Engineer: This site on the HTH-type transcriptional repressor NicS is mostly helical, with leucines lying among glutamines and charged side chains. How does a nanobody cover the greasy parts while satisfying their polar neighbours?

The target is: MPSSDTSAKRQPTAKRTRGRPSGTAHVGFDSLLRCARQRFAKQGYAATSVREIAGLAGVDPALMAHHFGSKEGLWTAVVDQLAAQLAQLIETTKQLRNSRMSPIERIRQALTLLTDSVFENPDIGMFLSTATTEHGERLNVLVERLISPYRDALIPLLEDAIEAGKMKPHDPELLHAMIVNSISNTISYGHVLEKFSTLPEQPEKFKQGVLEIAMGLLR

The starting nanobody is: QVQLQESGGGLVQAGGSLRLSCTTSGFDFSRSFLSWFRQAPGEEREFVGEIYVAAEITRYADSVKGRFTISRDNAKNTFYLQMNSLKTEDTAVYYCARRRLLAFGGNVENYDPWGQGTQVTVSS

Predicted structure:
Amino acid sequence: MPSSDTSAKRQPTAKRTRGRPSGTAHVGFDSLLRCARQRFAKQGYAATSVREIAGLAGVDPALMAHHFGSKEGLWTAVVDQLAAQLAQLIETTKQLRNSRMSPIERIRQALTLLTDSVFENPDIGMFLSTATTEHGERLNVLVERLISPYRDALIPLLEDAIEAGKMKPHDPELLHAMIVNSISNTISYGHVLEKFSTLPEQPEKFKQGVLEIAMGLLR
Amino acid sequence: QVQLQESGGGLVQAGGSLRLSCTTSGFDFSRSFLSWFRQAPGEEREFVGEIYVAAEITRYADSVKGRFTISRDNAKNTFYLQMNSLKTEDTAVYYCARRRLLAFGGNVENYDPWGQGTQVTVSS
Repeated sequence: MPSSDTSAKRQPTAKRTRGRPSGTAHVGFDSLLRCARQRFAKQGYAATSVREIAGLAGVDPALMAHHFGSKEGLWTAVVDQLAAQLAQLIETTKQLRNSRMSPIERIRQALTLLTDSVFENPDIGMFLSTATTEHGERLNVLVERLISPYRDALIPLLEDAIEAGKMKPHDPELLHAMIVNSISNTISYGHVLEKFSTLPEQPEKFKQGVLEIAMGLLR
Repeated sequence: QVQLQESGGGLVQAGGSLRLSCTTSGFDFSRSFLSWFRQAPGEEREFVGEIYVAAEITRYADSVKGRFTISRDNAKNTFYLQMNSLKTEDTAVYYCARRRLLAFGGNVENYDPWGQGTQVTVSS
């Protein structure tokens, strides 16, 4: 029922809000951060221009300086937006531990969620691939605000399966790193695989193959 | 074709119970986040509750916690809203909707498709 609008106390609610000329002020904020995320993913932090992002997003550079202060502030805001976007995925993954499923099926569902999510939003995997080449405080922010929360949700599922004797007892941190990176990068860079295979042109088969291979590595 | 269809609405006395159903088709039911919303006259749609179908993981708005329960039947591709201890302020059109992945729940823009709605009226 998107037809109806709008009104809104901003306050929103459901939000939807209206919000464009005067009330569309925040169209620039979320759209700007998504644009920045895509540029950081493509070019890395050092090569990304704040002016270029402002131009692409249709935002006055002075407003960007006001809201974010600096390129580093913009980068941190991008990390925070991603963390907020992933919060529901992370919470659902945590709660799989309390489900009636077996330890292996909990992992299967966690990886299914990850696979589907990266498939619908491949710029997230692209951003993470590029952003993890950062060092210092930018890396610390990325790890603390984005990487660690997902790791913290997945590791207990892996540990439970190992303790139950349902998986070989590899280091859970290594399992987490290899499985998440392989799923995320394979899907986010599917255009590379397309040079050799028609599988990425068949989305459901592609996702299923990725999931089956990832689960096979655990056994 | 992706579809959601609510049923089970009606008139009920305050303190009573009612169960709504949402039958779905055209998408992978088990891999979905599915939600109930409601809209009172003159108000915007408000989040009621949500289920991750595969694991039956649920969450609820504070206003209905303890009174409403979401469940599902995988064989019928259907999920339910059991409403107990109904109050007159629960009167609304109730909608089911599918959430996009990696979207913050509760924001109506993050849901597609929506059902057509079913009226629940709680009389005092």

Analyst: Every structure and binding effect here is computed, not measured. Numbering runs sequentially along each chain, without an antibody scheme. Each round is compared with the current lead, initially your starting nanobody.

Engineer: The binder's Tyr52, in CDR2, rests against target Thr92 and Leu113 and hydrogen-bonds to Gln109. Would Tyr52→Trp hurt how it sticks?

Analyst: Yes, it's predicted to hurt badly. No reliable bound arrangement emerges, so there are no new contacts to read. The larger indole may not fit, and it cannot reproduce tyrosine's hydroxyl. Tyr52 stays.

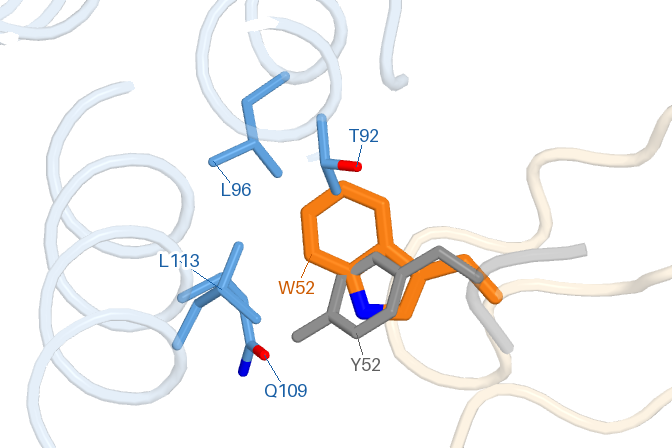
Tyr52→Trp, with the old side chain gray, the new one orange, and target Thr92, Leu96, Gln109 and Leu113 blue. In every panel, a dashed line is a polar contact in that particular model; a bond that most other predictions lack is treated as absent in the text.

Engineer: Binder Val108, in CDR3, has no lasting target contact. Explain what Val108→Ile does to binding.

Analyst: It leaves predicted binding about unchanged. The binder shifts, but isoleucine finds no steady partner either, so its extra carbon probably has nothing to cover. We keep valine.

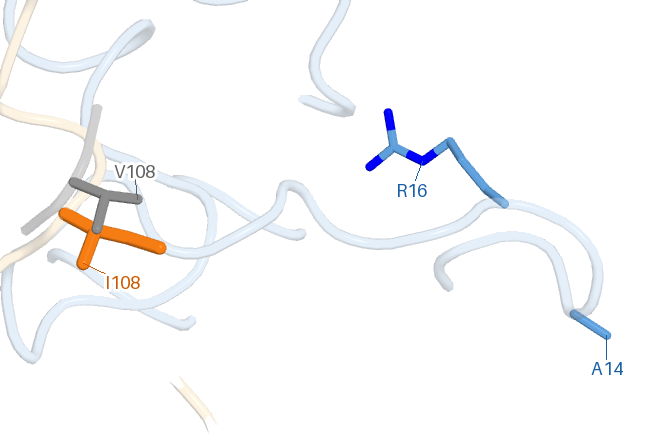
Val108→Ile, shown with target Ala14 and Arg16.

Engineer: Binder Leu102, in CDR3, lies against target Gln85, Leu86, Leu89, Ser117 and Asn121. Say we engineer in Leu102→Phe with Val108→Thr, at that noncontacting position. Gain, loss, or no real change?

Analyst: No real change is predicted. Phenylalanine touches target Leu82, Gln85, Leu86, Asn121 and Ile124, and its backbone hydrogen-bonds to Glu120. Binder Thr108 stays free, while Arg31 loses its salt bridge to target Glu204. Gains and losses may cancel, and neither swap is kept.

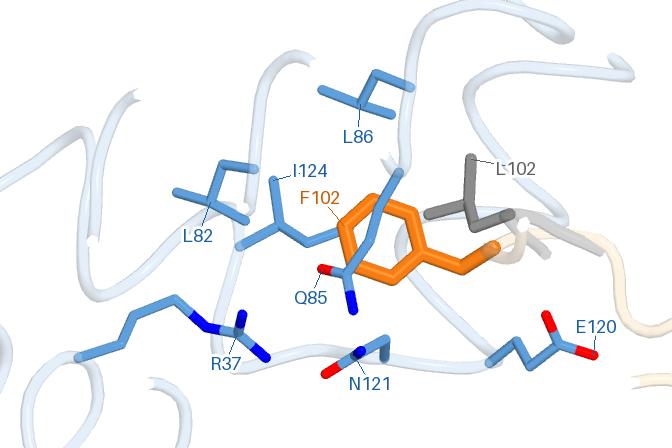
Leu102→Phe among target Leu82, Gln85, Leu86, Glu120, Asn121 and Ile124.

Engineer: Binder Arg59, in CDR2, only grazes target Gln88. Predict how Arg59→Trp affects complex formation when paired with Leu102→His, which replaces that well-surrounded leucine.

Analyst: Complex formation is predicted to be strongly disfavoured, with no dependable pose. Polar histidine may suit the leucine's surroundings poorly, or tryptophan may crowd the interface. The two effects can't be separated, and both swaps are dropped.

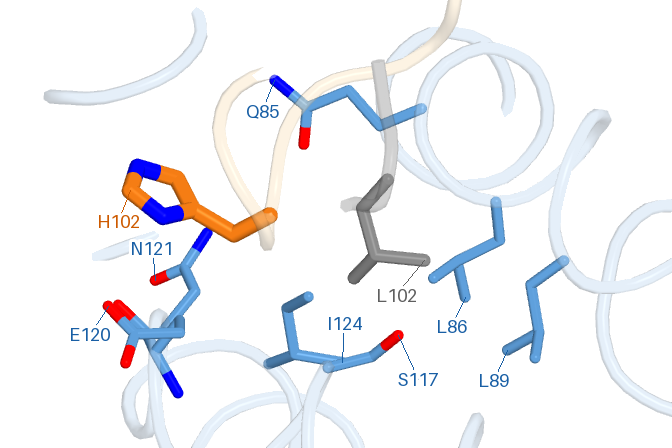
Leu102→His among target Gln85, Leu86, Leu89, Ser117 and Asn121.

Engineer: Binder Asn107, in CDR3, just brushes target Lys15. Would Asn107→Val hurt?

Analyst: No, the prediction shows no real effect. Valine makes no steady contact. Binder Leu101 picks up target Ser117 while binder Leu102 lets go of Gln85, apparently an even trade. The current lead stands.

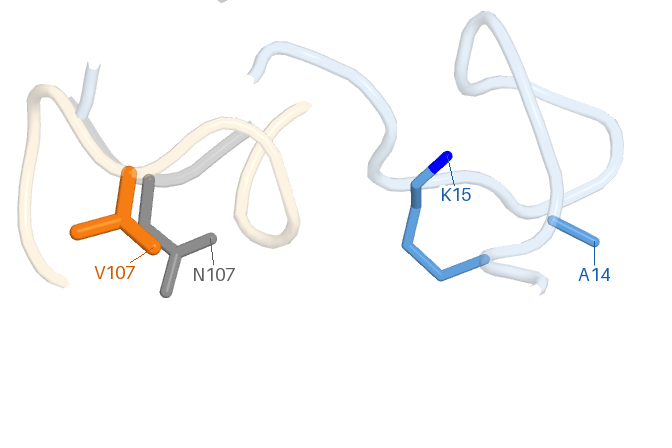
Asn107→Val, shown with target Ala14 and Lys15.

Engineer: Binder Arg99, in CDR3, leans on target Gln88, and Tyr52 still holds target Thr92, Leu113 and Gln109. What do Tyr52→Asn and Arg99→Gly together do to binding?

Analyst: They severely impair predicted binding, and no convincing complex forms. Asparagine lacks the ring's broad surface and glycine has no side chain, so lost packing at either position could be responsible. Neither is carried forward.

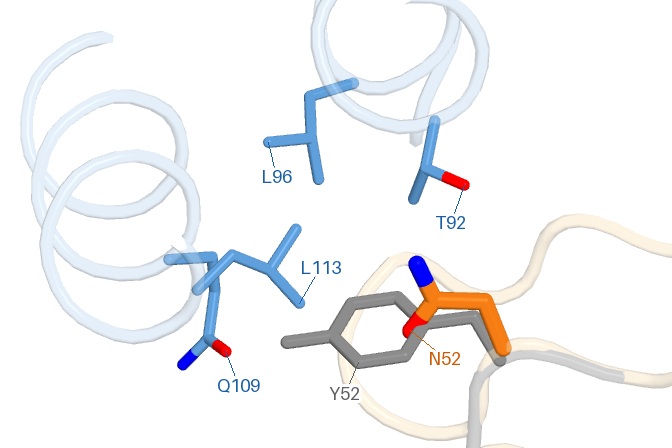
Tyr52→Asn laid onto the earlier design's pose, with target Thr92, Leu96, Gln109 and Leu113.

Engineer: Say we pair Tyr52→Leu with Leu102→Asn, replacing the ring on target Leu113 and the side chain on target Leu86 and Leu89. Gain, loss, or no real change?

Analyst: A large predicted loss, again without a trustworthy pose. Leucine cannot supply tyrosine's side-chain hydrogen bond, and asparagine would put an amide beside greasy residues. Either could be costly, and the current lead is unchanged.

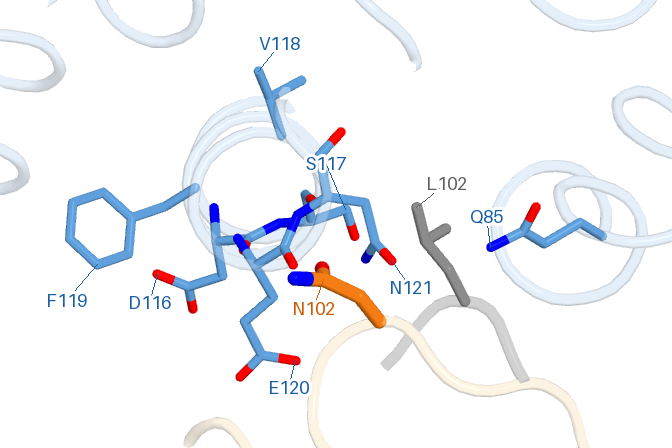
Leu102→Asn laid onto the earlier design's pose, with target Gln85, Ser117, Glu120 and Asn121.

Engineer: In the binder's CDR3, Gly105 skims target Gln88 and Val108 remains unengaged. Predict the outcome of Gly105→Ser with Val108→Pro.

Analyst: Complex formation is predicted to be favoured. Ser105 hydrogen-bonds to target Gln88, and Pro108 lightly touches target Thr6. Binder Leu101 gains target Ser117, while binder Leu102 loses Leu89. The new bond and a stiffer loop could both help, though neither swap is isolated. Both enter the current lead.

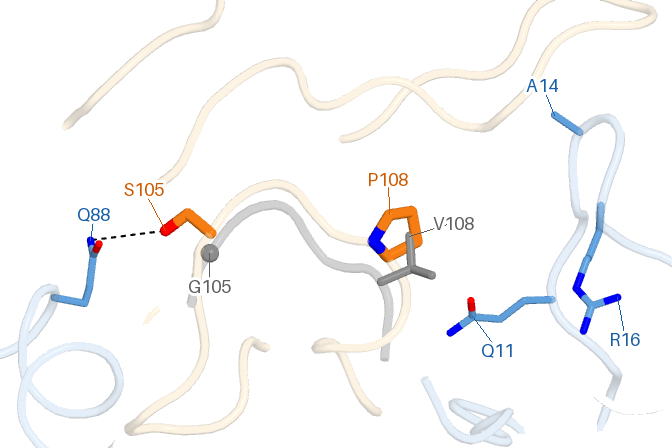
Gly105→Ser and Val108→Pro, with target Gln11, Ala14, Arg16 and Gln88.

Engineer: Binder Leu102 now touches target Gln85, Leu86, Ser117 and Asn121. Would Leu102→Tyr hurt?

Analyst: Yes, it's predicted to hurt a great deal. Tyrosine meets target Gln85, Glu120 and Asn121 but loses Leu86 and Ser117, and binder Leu101 also leaves Ser117. Since phenylalanine is tolerated in an earlier background, the hydroxyl is a likelier culprit than the ring. Leucine stays.

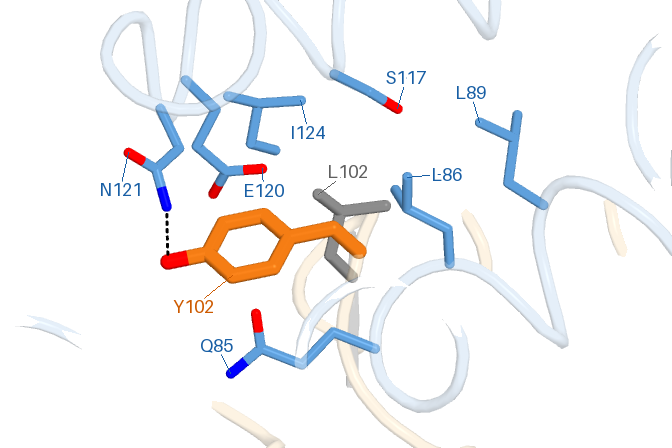
Leu102→Tyr among target Gln85, Leu86, Ser117, Glu120 and Asn121.

Engineer: Binder Gly106, in CDR3, has no regular partner on the target. Explain what Gly106→Asp does.

Analyst: It leaves modelled binding essentially unchanged. Aspartate finds no partner either, so its charge probably stays in water. Binder Leu102 trades target Gln85 for Leu89, and binder Arg31 loses its bridge to Glu204. The swap isn't kept.

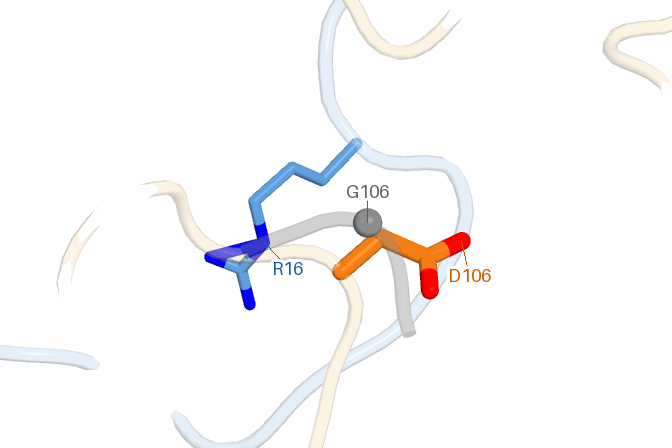
Gly106→Asp with target Arg16, the old binder laid onto the new pose.

Engineer: Binder Arg31, in CDR1, rests on target Thr112 and forms salt bridges with Asp116 and Glu204, close to the like-charged Lys207. In CDR3, Ala103 grazes target Gln88 and the binder's Asp112 makes no steady contact. With Arg31→Asn, Ala103→Tyr and Asp112→Asn, is it gain, loss, or no real change?

Analyst: A large predicted loss. Asn31 keeps target Thr112, but a hydrogen bond to Asp116 replaces the salt bridges. Tyr103 only brushes target Gln88 and Asn121, and binder Asn112 stays free. Binder Asp28 now approaches the target's negative Asp116, and binder Ile57 leaves Leu96. Poorer charge pairing is plausible, although no single swap can be blamed. All three are dropped.

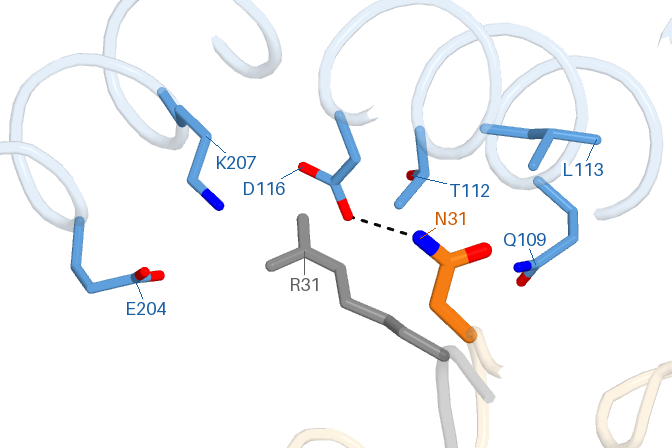
Arg31→Asn, with target Thr112, Asp116, Glu204 and Lys207.

Engineer: In CDR3, binder Phe104 sits on target Ala84, while Asn107 and Asn110 hold no steady contacts. Predict the outcome of Phe104→Ala, Asn107→Gly and Asn110→Gly.

Analyst: Complex formation is predicted to be favoured. Ala104 touches both Ala84 and Gln85 on the target. Binder Phe33 gains target Gln88, and binder Leu102 gains Glu120 and Ile124 while losing Leu86. The bridge from binder Arg31 to Glu204 also goes. Removing the ring may let the loop settle, or the glycines may ease its turns. All three join the current lead.

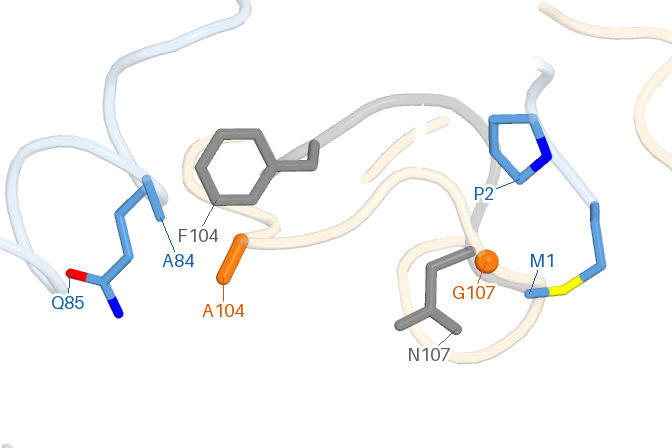
Phe104→Ala and Asn107→Gly with target Ala84 and Gln85, the old binder laid onto the new pose.

Engineer: Binder Leu101, in CDR3, lies across target Asp116 and Ser117. Would Leu101→Ser hurt?

Analyst: Yes, it's predicted to hurt. Serine touches target Glu120 instead. Binder Arg31 regains its Glu204 bridge, but binder Phe33 loses Gln88 and binder Leu102 loses Ser117, amid other rearrangements. Leucine's bulk seems useful even against polar neighbours, so it stays.

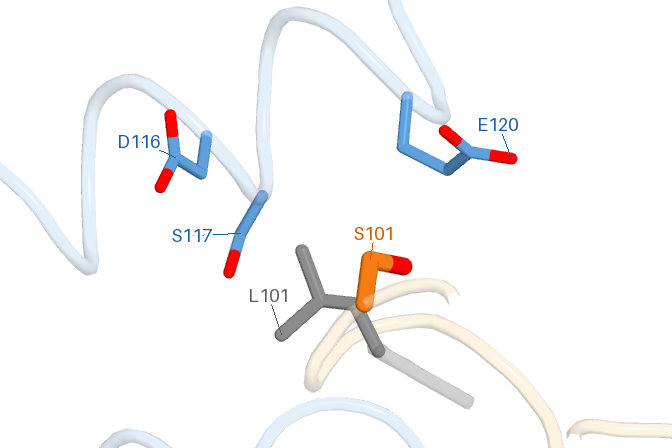
Leu101→Ser beside target Asp116, Ser117 and Glu120.

Engineer: Binder Ala104 touches target Ala84 and Gln85. Explain what Ala104→Ile does.

Analyst: It enhances predicted binding. Isoleucine has the same partners, and binder Leu102 loses target Asn121, so the contacts alone don't explain the gain. A branched side chain may cover this stretch of helix more fully. Ile104 joins the current lead.

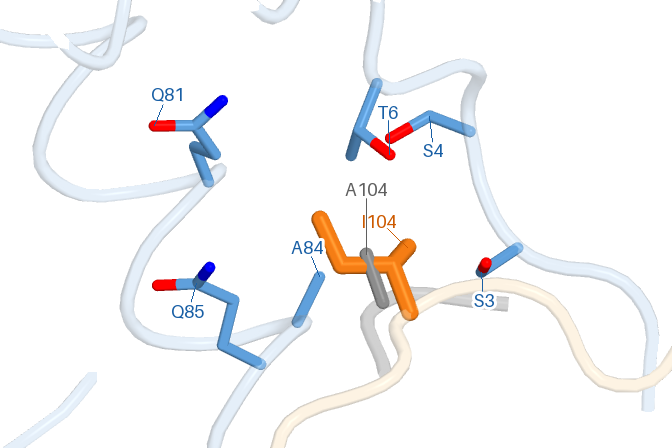
Ala104→Ile beside target Gln81, Ala84 and Gln85.

Engineer: Binder Arg99 still leans on target Gln88. Say we introduce Arg99→Asn. Gain, loss, or no real change?

Analyst: A predicted loss. Asparagine hydrogen-bonds to Gln88, and binder Arg100 gains a salt bridge to target Glu120. However, binder Leu101 moves from target Asp116 and Glu120 to Gln88, and binder Leu102 trades Glu120 for Leu86. The new polar bonds apparently don't repay the disturbed packing. Arginine stays.

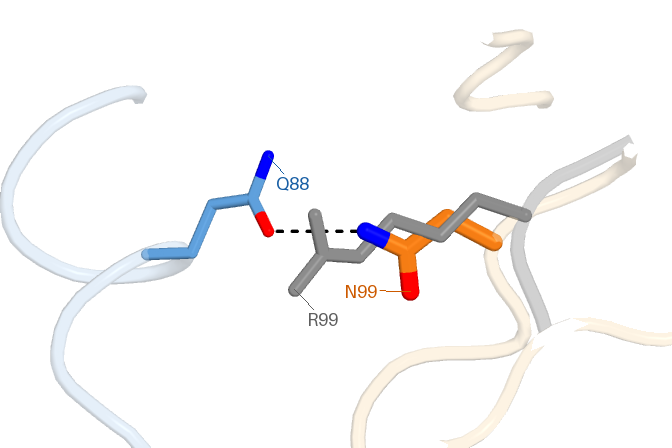
Arg99→Asn beside target Gln88.

Engineer: Binder Ile104 covers target Ala84 and Gln85, and Pro108 now has no lasting contact. Predict the outcome of restoring their starting residues, Ile104→Phe and Pro108→Val.

Analyst: Complex formation is predicted to be disfavoured. Phenylalanine touches target Arg18 and Ala84 but misses Gln85, as does binder Leu102. Target Gln88 loses both its contact with binder Phe33 and a hydrogen bond from binder Glu50. The ring may displace the loop, or losing proline may loosen it. Neither swap is kept.

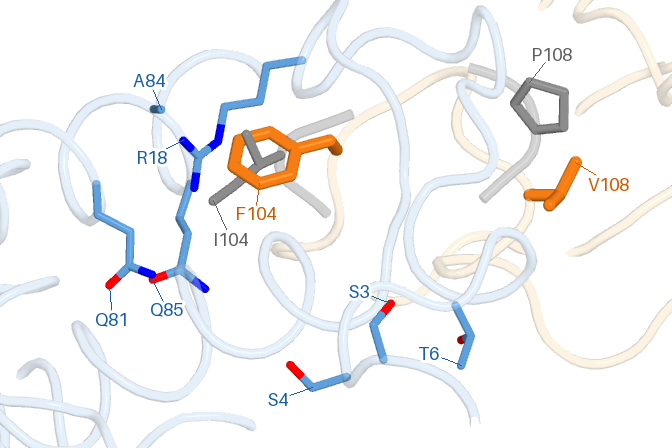
Ile104→Phe and Pro108→Val, with target Arg18, Gln81, Ala84 and Gln85.

Engineer: Which design comes out best overall?

Analyst: The one carrying Phe104→Ile, Gly105→Ser, Asn107→Gly, Val108→Pro and Asn110→Gly. It is predicted to bind far better than the start, with a confidently modelled interface.

Its sequence is: QVQLQESGGGLVQAGGSLRLSCTTSGFDFSRSFLSWFRQAPGEEREFVGEIYVAAEITRYADSVKGRFTISRDNAKNTFYLQMNSLKTEDTAVYYCARRRLLAISGGPEGYDPWGQGTQVTVSS

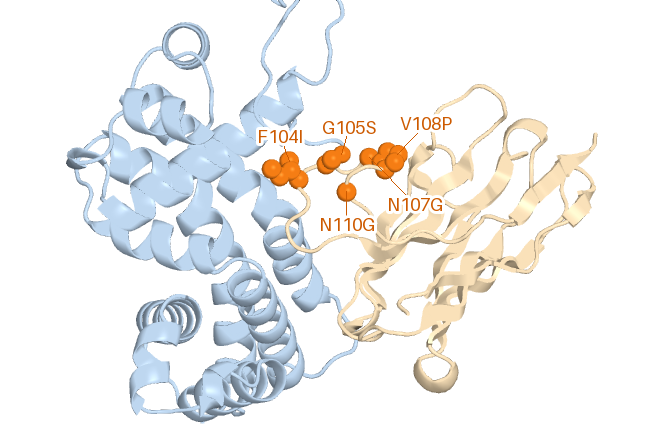
The whole final complex, with the target pale blue, the binder pale orange, and side chains that differ from the start as orange spheres.

Engineer: So what does this target want from a binder?

Analyst: In CDR1 and CDR2, the predictions favour keeping the starting contacts. Binder Tyr52 and Phe33 lay aromatic rings over target Thr92 and Leu113, with the tyrosine bonding to Gln109, and binder Ile57 covers Gln95 and Leu96. Binder Arg31 pairs with target Asp116, though its Glu204 bridge looks dispensable, and binder Glu56 pairs with target Arg100.

In CDR3, they favour a long arginine at 99 against target Gln88, nonpolar bulk at 101 and 102, and a branched aliphatic side chain at 104 over target Ala84 and Gln85. Binder Ser105 with Pro108, and the glycines at 107 and 110, are supported only in combination with other swaps.

The predictions argue against replacing binder Tyr52, putting polar groups at 102, or shortening 99 or 101. Single swaps at positions that scarcely reach the target change little, and a new hydrogen bond is not expected to help if it costs existing packing.